Target, a HEPN domain-containing protein from Cyanobacteriota: MPKESVYRRQARANEGTAKAARLGFPDWAVIMCFYAALHWINDYALRQGKKIYDSDVSDSSQHSARRKYVKKLARDNKWGDLQDAYQTLYQASMTARYLEDLEGKDITAIEHYAKYGVDFAFKCLEIIKNRLED

Starting nanobody, numbered sequentially along the chain: ELQLVESGGGLVQAGGSLTVSCAASGFLSSMLLAGWSRQAPGKERELVAMITRRGRKRYADTVEGRFTISRDNAKNTLYLQMNSLKPEDTAMYYCVAFHFGSSGSPDDGKLYWGQGTQVTVSG

Folding the sequences together gives this model.
């Protein structure tokens, strides 16, 4: 049995890259924090012997199924902070990706995340890690 | 599966120039965010240059003005031109690529790293 799942290894790699990107590439750091968190969720589901509802759900997207799984985890364990942290990272990542794709606005995204968001993204990732790491 | 192979490292005197290359197997084109990192002995890994799918380039403060990242999509190759090299630039240089697709699969947000190429700046 491997010591770590592929998901946990990916989560640690994304976090490492987020740290390396933090000061010079804060929008990337936020995106990497979200994907680190996403893979922590995948790893936890694997350790629980569960498939995230994305394979059993008739819905349109695996992201939606994963958010529903996180909501259920939070309810069942009274981990409201987990749900809040994951939702925050999801929204911050979508904002960063949107700004990265716009012509002529890349500078604004860098300035925004340098001032306001990247430290909070790392705090959200820490909450998720603390709840799920065991 | 994307594989990244760096080449072009070597020994160069301070003030000199060197270009390192990263050859990719598989899809490196507009769907990947790509860049270069470096790790000196006893230090943490540092991102030094990145290029986006649309060609936007960004650099760490320590190398801005001296290093230039570029991508040749026809050759599926990423480059880092390093000018005005300093002893502090001595490090193992790694190519990195990142997929940020929307599928939610295990490969979303996957990082790909090469094995590295050594750059040593003397004098």
């Amino acid at each position: 049995m491997p010591k770590e799942s592929v998901y946990r290894r990916q989560a640690r790699a994304n976090e490492g890259t987020a740290k390396a990107a933090r000061l010079g590439f804060p929008d990337w750091a936020v995106i990497m924090c979200f994907y680190a968190a996403l893979h922590w969720i995948n790893d936890y589901a694997l350790r629980q012997g569960k498939k995230i509802y994305d394979s059993d759900v008739s819905d349109s997207s695996q992201h939606s199924a994963r958010r529903k799984y996180v909501k259920k985890l939070a309810r069942d364990n009274k981990w409201g902070d987990l749900q809040d942290a994951y939702q925050t990272l999801y929204q911050a990542s979508m904002t960063a990706r949107y700004l990265e794709d716009l012509e002529g606005k890349d500078i604004t995204a860098i300035e925004h995340y340098a001032k306001y968001g990247v430290d909070f993204a790392f705090k959200c990732l820490e909450i998720i890690k603390n709840r799920l790491e065991d | 599966e994307l594989q990244l192979v760096e080449s072009g490292g070597g020994l160069v005197q301070a003030g000199g120039s060197l270009t390192v290359s990263c050859a990719a197997s598989g899809f490196l084109s507009s769907m990947l965010l790509a860049g270069w990192s470096r790790q000196a002995p006893g230090k943490e890994r540092e991102l030094v240059a990145m290029i986006t799918r649309r060609g936007r380039k960004r650099y760490a403060d320590t190398v801005e003005g001296r290093f230039t990242i570029s991508r040749d999509n026809a050759k599926n190759t990423l480059y880092l031109q390093m000018n005005s090299l300093k002893p502090e630039d001595t490090a193992m240089y790694y190519c990195v690529a990142f997929h940020f697709g929307s599928s939610g699969s295990p490969d979303d947000g996957k990082l790909y790293w090469g094995q590295g190429t050594q750059v040593t700046v003397s004098g």

Every structure and binding outcome here is a prediction from a modeled interface, not a measurement.

The first variant, R58K with F100M, is predicted to bind about as well as the start, which stays the current lead. In CDR2, Lys58 keeps the arginine's packing against target Phe25 and Ile110 and its salt bridge to Asp27, and adds one to Glu100, so either positive side chain seems to suit this site. In CDR3, Met100 settles against target Tyr35 and Arg97, which phenylalanine only grazes.

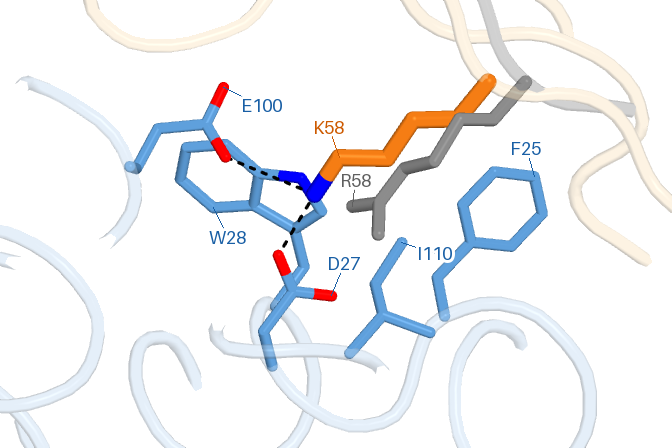
R58K beside target Phe25, Asp27, Glu100 and Ile110, with the old side chain gray, the new one orange and target residues blue. Here and below, any dashes link polar atoms that lie close in one sampled model; only those that persist from model to model count as bonds in the text.

R58I with G104Y is expected to hurt. Isoleucine cannot replace the salt bridge to target Asp27, and tyrosine adds bulk where CDR3 skims target Gln62 and Arg66. The variant cannot be placed reliably, so either explanation is an inference.

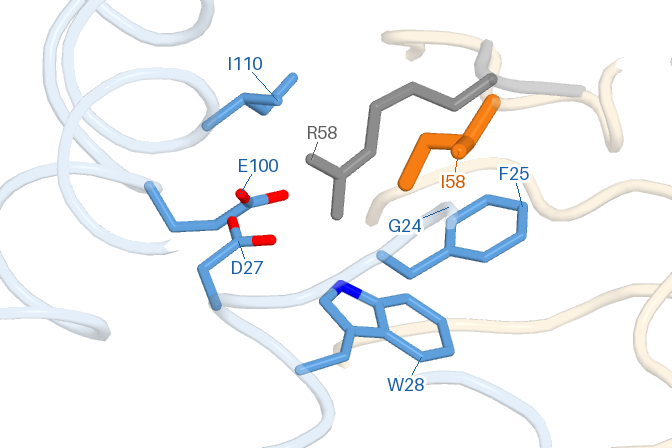
R58I laid onto the earlier design's pose, near target Phe25, Asp27 and Ile110.

Combining A34W with Y59V leaves predicted binding essentially unchanged. Position 34 in CDR1 makes no lasting target contact with either side chain, and position 59 in CDR2 only brushes target Phe25 before and after.

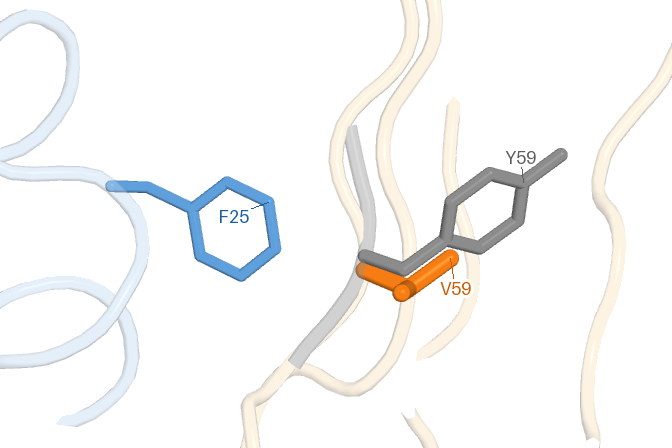
Y59V next to target Phe25.

The CDR3 swaps S102L and D108L are expected to make little difference. The pose shifts, and position 108 trades its contact with target Tyr35 and backbone hydrogen bond to His39 for packing against Gln62. Binder Gly109 picks up a bond to that histidine, which may compensate. Position 102 stays at the fringe.

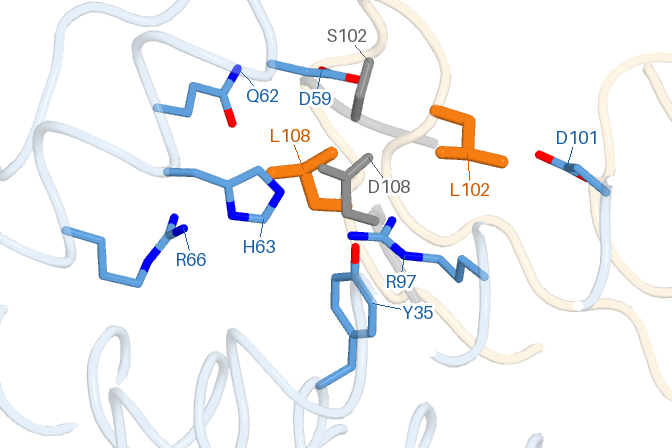
D108L and S102L among target Tyr35, Asp59, Gln62 and His63.

With R56Y and R58M, the nanobody is predicted to bind far worse. The two CDR2 arginines pair with target Asp106 and Asp27, respectively, and neither replacement is charged. No dependable pose emerges, but leaving this acidic patch without both partners is a plausible cause.

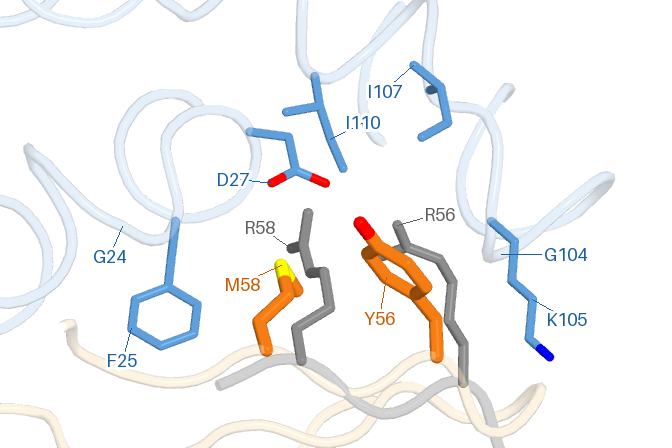
R56Y and R58M near target Phe25, Asp27, Ile107 and Ile110.

R58V plus G101L is predicted to diminish binding. Valine removes the charge facing target Asp27, while leucine adds a side chain where the CDR3 backbone hydrogen-bonds to target Tyr35. The new arrangement is uncertain, and the two effects cannot be separated.

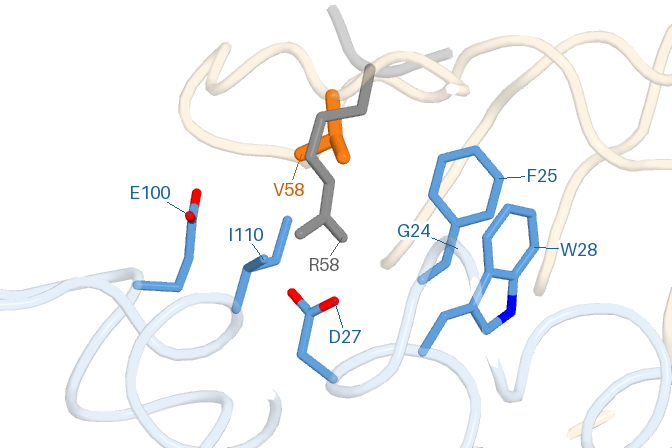
R58V with target Phe25, Asp27, Glu100 and Ile110.

A variant carrying R53T and Y59N is predicted to bind much like the current lead. In CDR2, Thr53 gives up a salt bridge to target Asp101, neighboring binder Thr52 gains contact with target Trp28, and binder Asn59 remains marginal. This particular salt bridge appears dispensable.

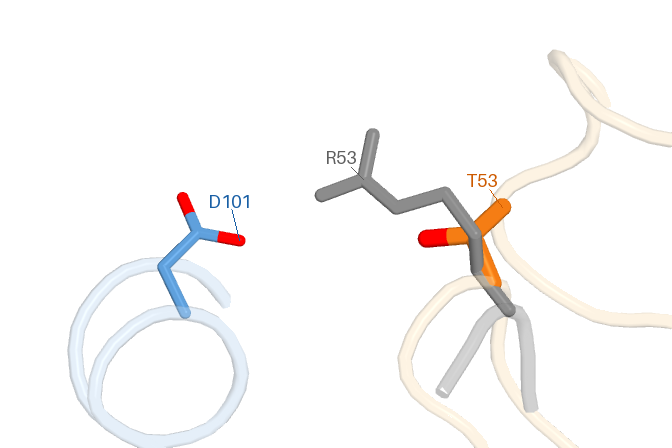
R53T beside target Asp101.

Together, G101Y and G109I are expected to hurt. In the current lead, these CDR3 glycines make backbone hydrogen bonds to target Tyr35 and Asn14, respectively. Large side chains may crowd the loop or restrict its shape, though the modeled pose is too uncertain to confirm this.

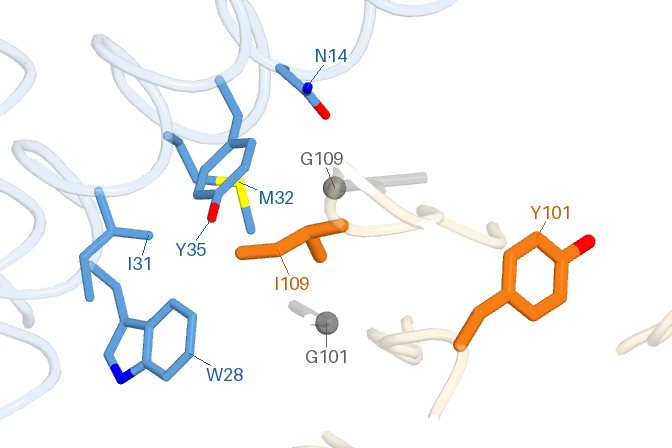
G109I and G101Y near target Asn14, Trp28, Met32 and Tyr35.

R56H with D107T has no appreciable effect on predicted binding. His56 loses the salt bridge to target Asp106 and only skims target Glu100, while position 107 in CDR3 stays off the target. Losing the bridge from position 56 thus seems tolerable with binder Arg58 in place.

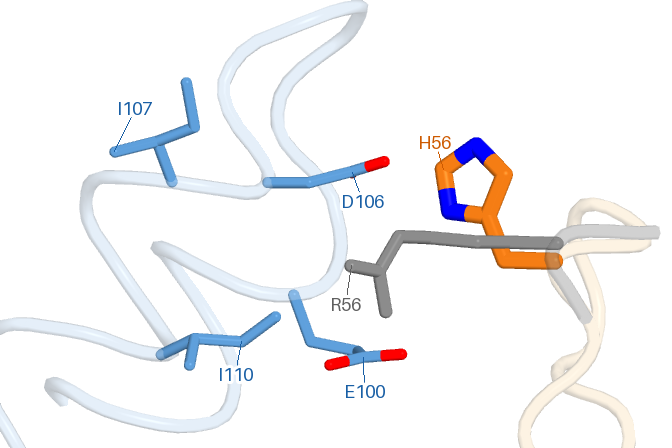
R56H near target Glu100, Asp106 and Ile110.

R58Y paired with F98Y is predicted to diminish binding sharply. Tyr58 lacks the charge that pairs with target Asp27. Tyr98 adds a hydroxyl where the CDR3 phenylalanine meets target Ile31 and Met32, a nonpolar setting that may suit it poorly. Without a trustworthy pose, either swap could be responsible.

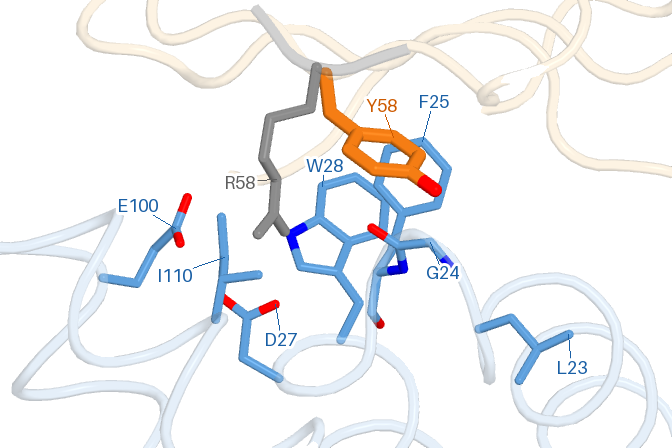
R58Y laid onto the earlier design's pose, beside target Phe25, Asp27 and Ile110.

G104V and D107Y are expected neither to help nor to hurt, so the start is still the current lead. Val104 rests against target Gln62 more fully than glycine does, and Tyr107 finds no steady partner. This stretch of CDR3 seems to accept bulk without profiting from it.

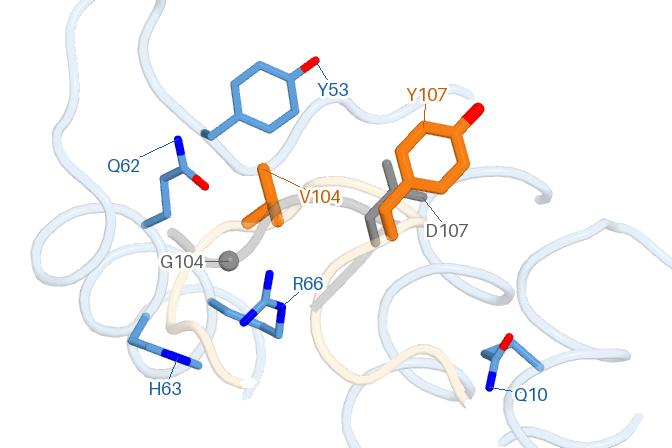
G104V and D107Y with target Gln10, Gln62, His63 and Arg66.

The variant with G101P and G109L is predicted to bind worse. Proline stiffens the backbone that bonds to target Tyr35, and leucine adds bulk beside target Asn14. The pose is unreliable, but two different pairs of replacements now fare poorly, suggesting that at least one of these positions needs glycine's small size or flexibility.

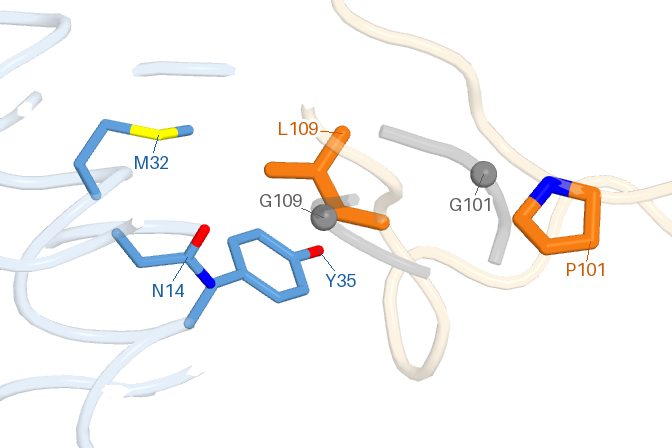
G109L and G101P near target Asn14, Met32 and Tyr35.

D108Y with L111S is predicted to boost binding greatly, and this variant becomes the current lead. Tyr108 keeps the contact with target Tyr35 and the backbone bond to His39, while its ring also reaches target Leu38, Asp59 and His63, hydrogen-bonding to the last. Where Leu111 simply leans on target Thr17, Ser111 fits against target Ala13 and hydrogen-bonds to Asn14 and Thr17. Framework Trp113 also gains contacts with target Thr17 and Ala20. A broad aromatic at 108 and a small polar residue at 111 plausibly seat CDR3 more closely on the helices, though neither swap is tested alone.

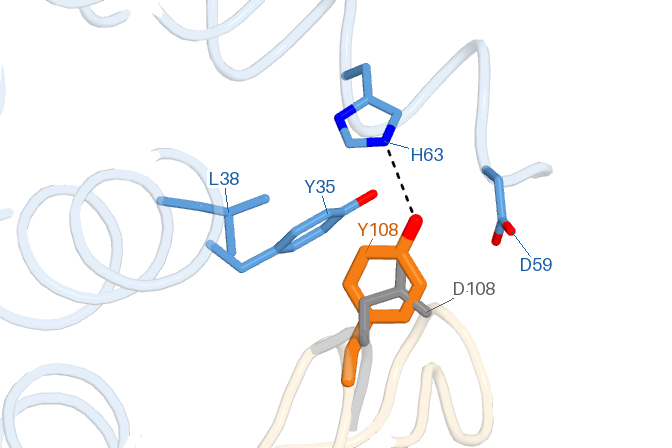
D108Y among target Tyr35, Leu38, Asp59 and His63.

Adding L33G and G104L leaves predicted binding about level, and neither swap is kept. In CDR1, Gly33 gives up most of the leucine's contact with target Trp28, while Leu104 loses the glycine's glancing contacts with target Ser55 and Gln62. The packing at position 33 therefore appears not to be essential.

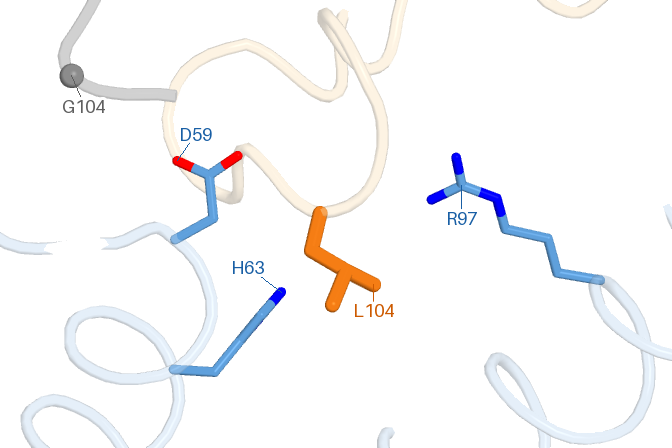
G104L near target Asp59, His63 and Arg97, with the old binder laid onto the new pose.

R58I combined with F100Y is expected to hurt badly. Ile58 still lies against target Phe25 but loses the salt bridges that arginine makes to target Asp27 and Glu100 in the current lead. Binder Tyr100 keeps the phenylalanine's contacts with target Tyr35 and Arg97. The missing charge is the likelier cause, since every variant with an uncharged residue at 58 is predicted to bind worse, although each also carries a second swap.

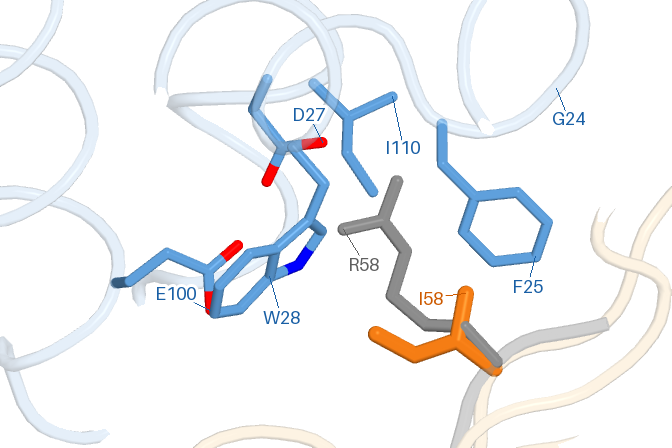
R58I beside target Phe25, Asp27, Glu100 and Ile110.

With R53N and F100M, the nanobody is predicted to bind better, and both swaps pass into the current lead. Position 53 has no lasting target contact before or after. Met100 stays against target Tyr35 but drops the phenylalanine's contact with target Arg97. These contacts do not explain the gain, and the earlier pairing of F100M with R58K shows no predicted benefit.

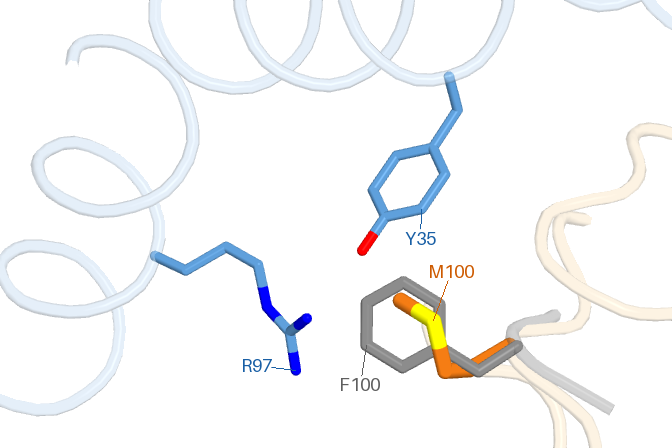
F100M next to target Tyr35 and Arg97.

L32D plus R56K is expected to help, and this variant takes over as the current lead. In CDR1, Asp32 rests on target Trp28, as leucine does. Lys56 keeps the salt bridge to target Glu100, adds a hydrogen bond to that residue's backbone and also pairs with target Asp106. Elsewhere, binder Phe98 and Met100 gain contact with target Trp28, Met100 also reaches target Ile31, and binder Tyr108 loses its contact with target Asp59. Fuller charge pairing and closer nonpolar packing may both contribute, so neither swap takes sole credit.

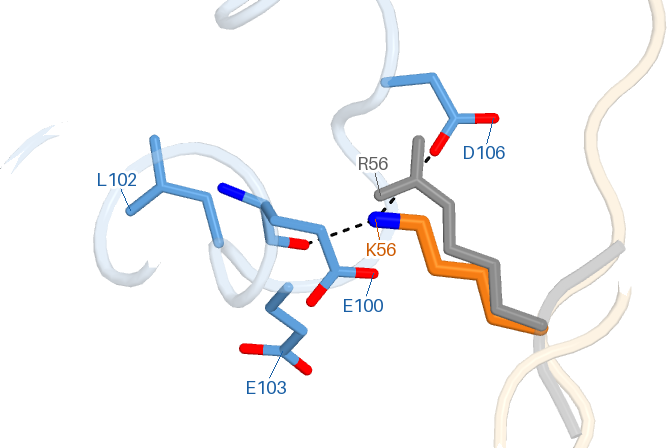
R56K near target Glu100, Leu102, Glu103 and Asp106.

The best design overall carries L32D, R53N, R56K, F100M, D108Y and L111S. It is predicted to bind far better than the start, and its interface is modeled with confidence.

Final nanobody: ELQLVESGGGLVQAGGSLTVSCAASGFLSSMDLAGWSRQAPGKERELVAMITNRGKKRYADTVEGRFTISRDNAKNTLYLQMNSLKPEDTAMYYCVAFHMGSSGSPDYGKSYWGQGTQVTVSG

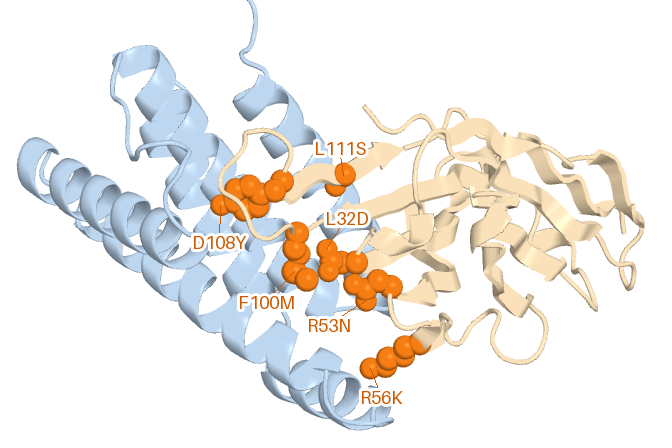
The whole final complex, with the target pale blue, the binder pale orange and the side chains that differ from the start as orange spheres.

Against this target, the predictions favor a positive side chain at binder position 58, either arginine or lysine, that can lie along target Phe25 and pair with Asp27. Binder Arg54 and Lys56 extend the charge pairing to target Glu100, Asp101 and Asp106, while a charge at binder position 53 appears unnecessary. The nonpolar patch formed by target Phe25, Trp28, Ile31, Met32 and Tyr35 is best covered, among these variants, by binder Leu47, Met50, Phe98 and Met100.

In CDR3, the largest predicted gain comes from combining tyrosine at 108, against target Tyr35 and Leu38, with serine at 111, hydrogen-bonded to target Asn14 and Thr17. The swaps tried at binder positions 33, 34, 59, 102, 104 and 107 bring no predicted gain. The predictions argue against an uncharged residue at 58 and against replacing both binder Gly101 and Gly109 with bulky or rigid residues.